User: Here is the target, an integrase DNA-binding domain-containing protein from Paraglaciecola, possibly just one domain: MPENRLKFTLRRLEKLEPVVKRTKFYDTENKGLVLEMFPTGAKFFRTIKRDGSSNRLITVTIGEFPSVTVEMAIKRHCELISEIINGID

And the starting nanobody, numbered sequentially along its chain: QVQLVESGGGLVQAGGSLRLSCAASRRTYLIMELAWFRQAPGKEREFVAKIIWSFGITTYGDSVKGRFTISRDKGKNTVYLQMDSLKPEDTAVYYCAAGNKISSSTGARYFDYWGQGTQVTVSS

How does it sit?

Reply: All structures and outcomes here are computed, and none is measured. The binder lies across a target strand and helix. In CDR1, Tyr29 and Leu30 rest on the strand's Val60, while Met32 reaches between strand and helix. CDR2's Ser54 and Phe55 meet the helix, and framework Lys74 forms a salt bridge with its Glu79. CDR3's Ile102 pairs backbones with the strand's Ile62.

User: What does a first step with the binder substitutions M32Q, S54R and F55M do?

Reply: Met32 packs against the target's Ile62, Arg76 and Leu80, Ser54 hydrogen-bonds to its Glu79, and Phe55 rests on its Met72 and Lys75. The modelled interface deteriorates sharply, leaving no reliable pose. Arginine may be too bulky at 54, but the three effects cannot be separated.

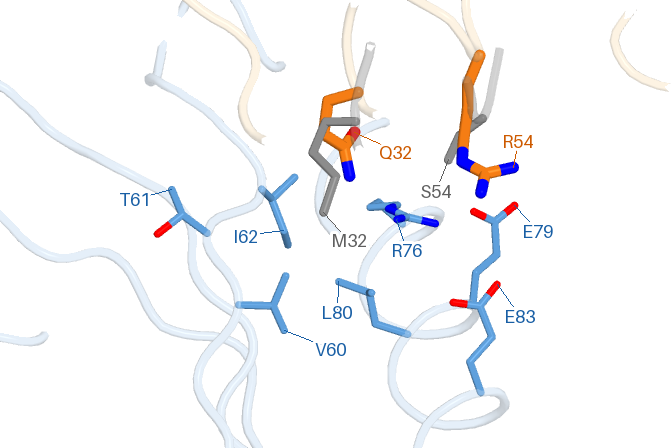
M32Q and S54R near the target's Ile62, Arg76 and Glu79, with old side chains gray, new ones orange and target residues blue. Each close-up shows one of several predicted models, with close polar atoms joined by dashes; the discussion ignores those that don't recur across predictions.

User: And Y29R, F55L and N100R?

Reply: Tyr29 contacts the target's Val60 and makes a backbone hydrogen bond to its Arg76. Phe55 lies on the helix, and Asn100 grazes target Thr61. This variant is predicted to bind far more weakly, with no dependable placement. Losing both aromatic rings could remove important packing.

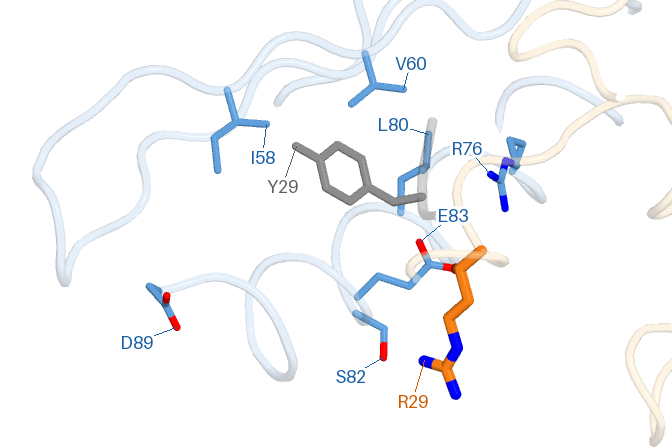
Y29R beside the target's Val60, Arg76 and Leu80.

User: What about S54D, F55L and K101R?

Reply: Ser54 and Phe55 engage the helix, while Lys101 brushes the target's Phe44, Thr61, Ile62 and Gly63. The combination is predicted to diminish binding, and its pose is uncertain. Aspartate plausibly repels the target's Glu79, serine's former partner.

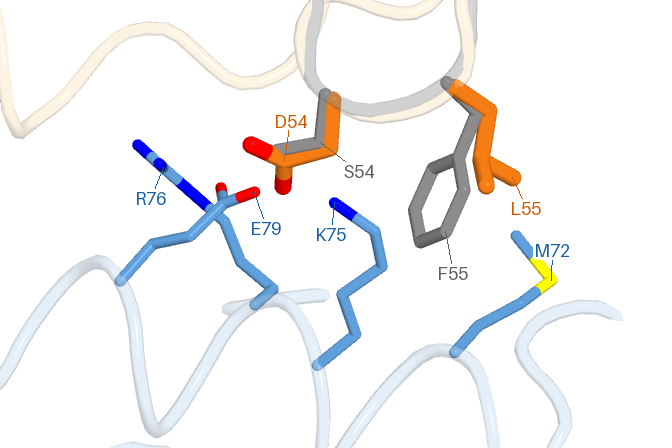
S54D and F55L laid onto the earlier pose, near the target's Met72, Lys75 and Glu79.

User: How do Y29W and S54N fare?

Reply: They replace the ring on target Val60 and the hydroxyl bonded to target Glu79. The modelled interface deteriorates greatly, and no clear arrangement emerges. Both substitutions preserve general character but add bulk, so fit may matter.

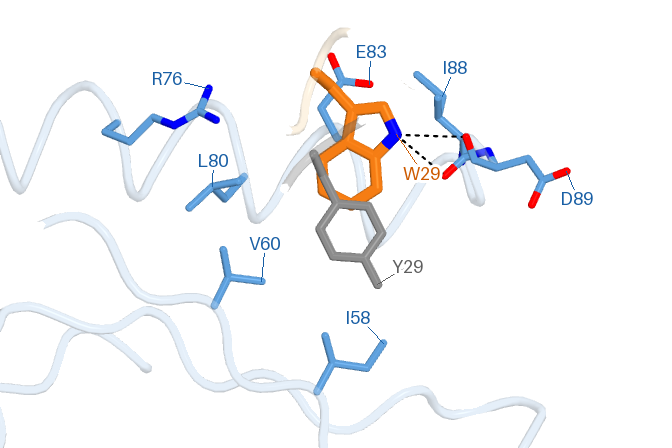
Y29W near the target's Val60, Leu80 and Ile88.

User: Suppose the step is T28S, K101H and I102T?

Reply: Thr28 skims the target's Ile88 and Lys101 its strand. Ile102, besides pairing backbones, packs on target Val68 and Met72. Much weaker binding is predicted, without a trustworthy pose. Threonine may be too small and polar for that greasy patch.

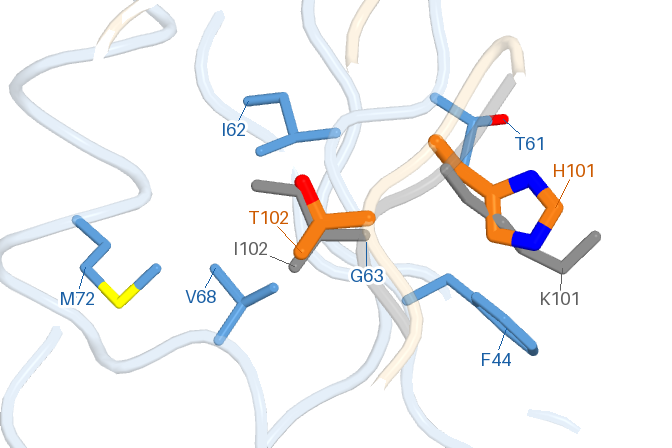
I102T and K101H near the target's Thr61, Ile62 and Val68.

User: And Y29K, K101A and I102L?

Reply: These alter the packing on target Val60, the light strand contact, and the packing on target Val68 and Met72. They are predicted to diminish binding severely, leaving the placement unresolved. Leucine stays hydrophobic but branches differently, which might matter, as might losing the tyrosine.

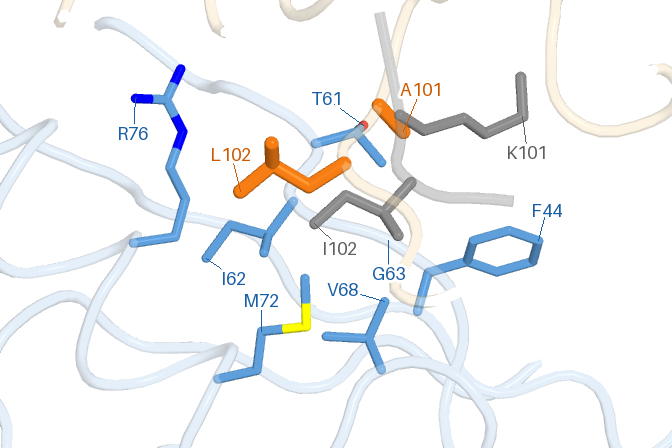
I102L and K101A near the target's Ile62, Val68 and Met72.

User: What happens with L30M and I102V?

Reply: Leu30 leans on the target's Val60, and Ile102 on its Val68 and Met72. The modelled interface deteriorates badly, with no convincing pose. Both substitutions are conservative, so the starting fit seems fragile.

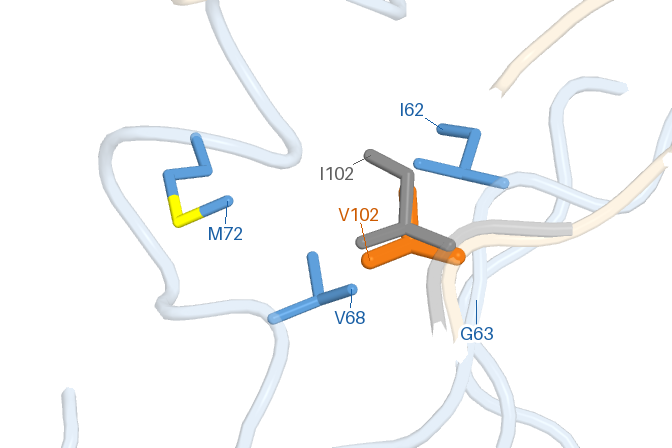
I102V beside the target's Ile62, Val68 and Met72.

User: How about Y29N with I102Y?

Reply: Tyr29 covers target Val60, while Ile102 sits by target Val68 and Met72. The pair is predicted to bind far more weakly, and its position is unsettled. Asparagine offers little packing surface and tyrosine may crowd isoleucine's site. The starting sequence remains the working design.

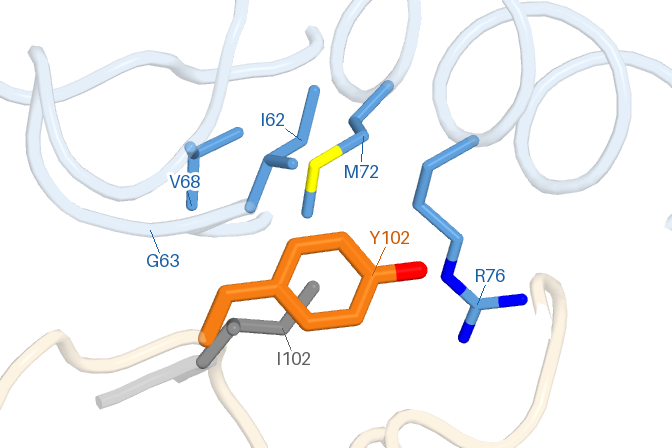
I102Y beside the target's Ile62, Val68 and Met72.

User: What comes of M32Q, K101Y and S104T?

Reply: Met32 lies against the target's Ile62, Arg76 and Leu80, Lys101 only brushes the strand, and Ser104 has no consistent partner. This step is predicted to boost binding greatly, and all three substitutions enter the working design.

Gln32 hydrogen-bonds to target Arg76 and the backbone of target Thr61. Tyr101 packs on that threonine, and Thr104 grazes target Ser67. Tyr29 gains packing on the target's Leu80 and Ile88, and Phe55 on its Arg76. Meanwhile, binder Ile31 loses its backbone bond to Arg76, Lys74 its salt bridge, and Ile102 its contact with target Met72.

Glutamine's amide may tie strand and helix together as methionine cannot. Yet M32Q also appears in the first step with other partners, so the credit belongs to the combination.

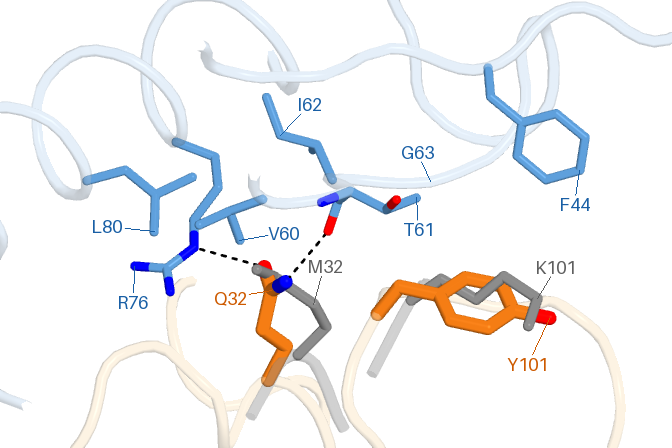
M32Q and K101Y near the target's Thr61, Ile62 and Arg76.

User: From there, what about R26N, L30K and T104S?

Reply: Arg26 and Leu30 now just brush the target's Asp89, and Thr104 its Ser67. Predicted binding is essentially unchanged, so the working design stays. Lys30 grazes target Val60, while Asn26 and Ser104 lack steady partners. Ile31's backbone bond and Lys74's salt bridge return, and Tyr101 packs on target Phe44, perhaps offsetting Tyr29's reduced packing and Gln32's lost bond to target Thr61.

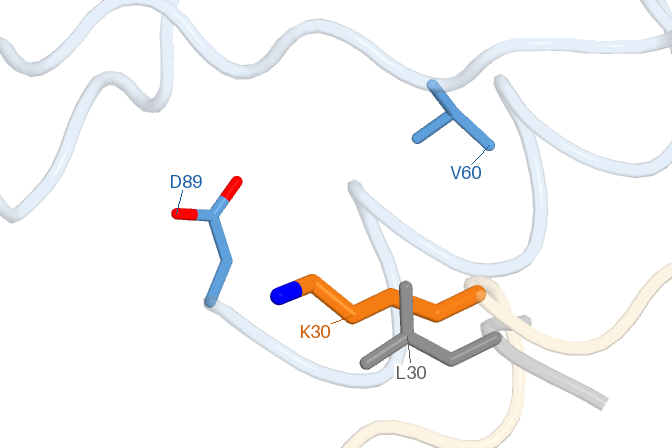
L30K near the target's Val60 and Asp89.

User: And L30R, Q32D and F55I?

Reply: Leu30 is peripheral, Gln32 bonds to the target's Thr61 and Arg76, and Phe55 covers its Met72, Lys75 and Arg76. The modelled interface deteriorates drastically, and no reliable pose remains. Aspartate is shorter and cannot donate a side-chain hydrogen bond, while isoleucine lacks a broad flat face. Either could contribute.

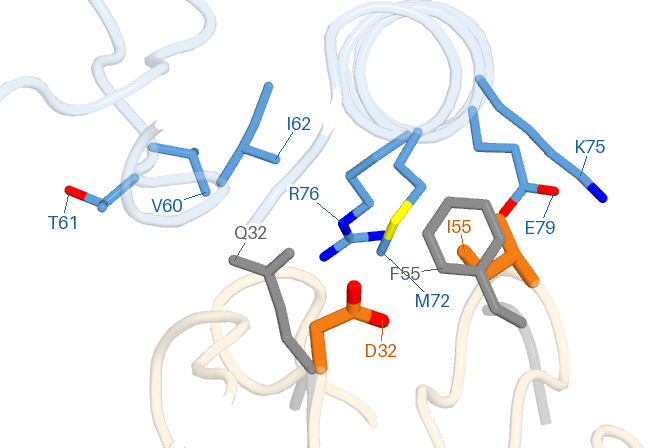
F55I and Q32D near the target's Thr61, Met72 and Arg76.

User: What do R27K and T28N do?

Reply: Arg27 lightly touches the target's Asp89, and Thr28 hydrogen-bonds to it. Binding is predicted to be weaker. Lys27 packs on Asp89, but Asn28 merely skims target Arg76 and Glu83. Tyr29 loses contact with Asp89, and Phe55 with Arg76. Threonine's bond may help position CDR1.

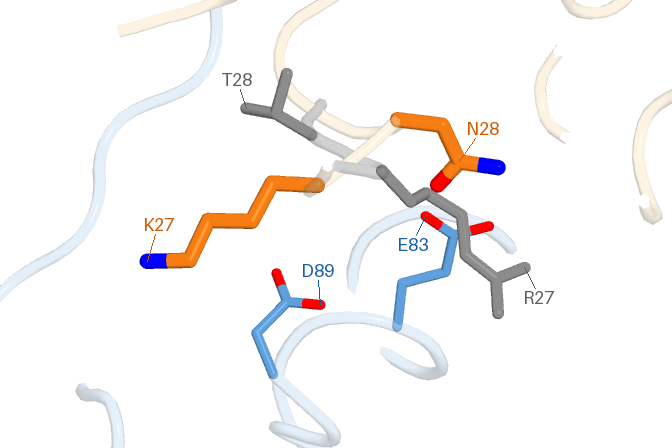
R27K and T28N near the target's Glu83 and Asp89, with the old binder laid onto the new pose.

User: What of T28S, Y29H and T104G?

Reply: Thr28 bonds to target Asp89, and Thr104 grazes target Ser67. Tyr29 spreads across the target's Val60, Leu80, Glu83, Ile84, Ile88 and Asp89, with its backbone bonded to Arg76. The step is predicted to diminish binding.

His29 keeps only Val60, Ser28 just brushes Asp89, and Gly104 still grazes Ser67. Ile102 gains a backbone bond to target Glu64 but loses packing on target Ile62. Histidine's smaller, more polar ring probably covers too little surface.

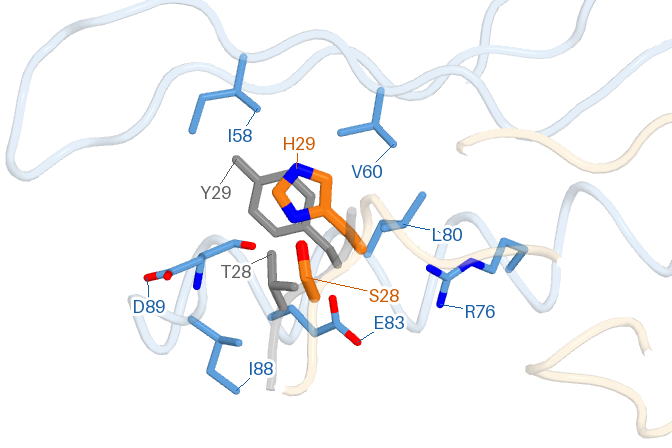
Y29H and T28S near the target's Val60, Leu80 and Asp89.

User: And A108E with D112A?

Reply: Neither CDR3 residue consistently touches the target. The modelled interface improves, and both substitutions join the working design. Glu108 and Ala112 have no steady partners either, so contacts do not explain the gain. An effect on loop shape is conceivable.

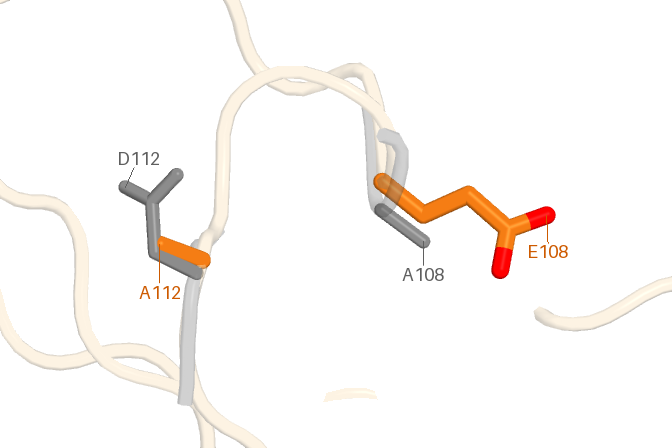
A108E and D112A, with no target residue close enough to draw.

User: How do Y101R, T104S and A112D compare?

Reply: Tyr101 rests on target Thr61, Thr104 skims target Ser67, and Ala112 has no regular contact. The modelled interface holds about level, and the working design is retained. Arg101 also packs on Thr61, Ser104 still skims Ser67, and Asp112 finds no partner. In this setting, neither the ring at 101 nor alanine at 112 appears essential.

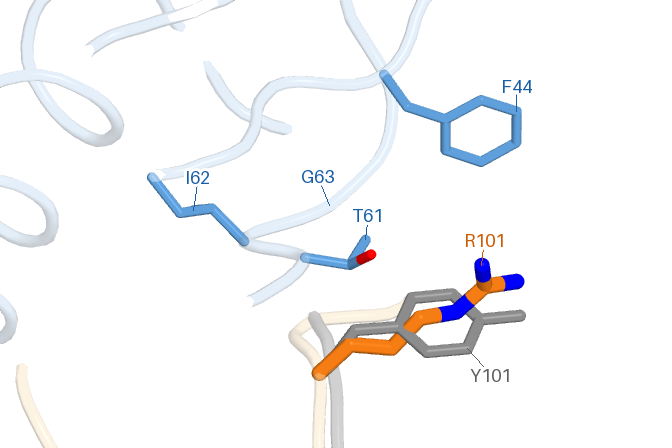
Y101R near the target's Phe44, Thr61 and Ile62.

User: What about Y29P and S54T?

Reply: Tyr29 spans the target's Val60 and the helix end, and Ser54 now hydrogen-bonds to target Arg76 as well as Glu79. This variant is predicted to bind more weakly. Pro29 retains the backbone bond and some packing but loses target Val60 and Ile84. Thr54 keeps Glu79 but loses Arg76, as does Phe55. Proline's short reach or threonine's extra methyl could be responsible.

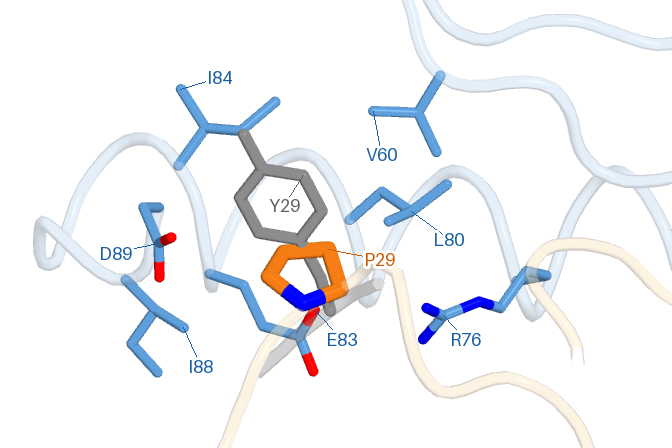
Y29P near the target's Val60, Leu80 and Ile84.

User: Which design is best overall, and what does this target want?

Reply: The best carries M32Q, K101Y, S104T, A108E and D112A: QVQLVESGGGLVQAGGSLRLSCAASRRTYLIQELAWFRQAPGKEREFVAKIIWSFGITTYGDSVKGRFTISRDKGKNTVYLQMDSLKPEDTAVYYCAAGNYISTSTGERYFAYWGQGTQVTVSS

It is predicted to bind far more tightly than the start, with moderate confidence in its interface.

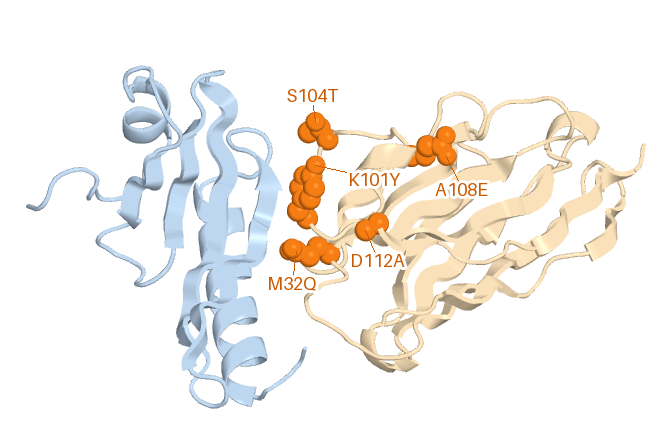
The final complex, with the target pale blue, the binder pale orange and side chains changed from the start as orange spheres.

The predictions favor a binder that grips strand and helix together. On the binder, they favor tyrosine at 29 over the target's Val60, Leu80 and Ile84, and glutamine at 32 linking its Thr61 and Arg76. Small, polar Ser54 suits target Arg76 and Glu79, and aromatic Phe55 suits target Met72 and Lys75. Ile102 supplies backbone pairing with target Ile62 and hydrophobic packing on Val68. Position 101 accepts tyrosine or arginine against target Thr61, and Thr28 seems worth keeping beside target Asp89.

They disfavor replacing binder residues 29, 55 or 102, adding bulk or charge at 54, and placing aspartate at 32. Because every step combines substitutions, these single-position preferences remain inferences.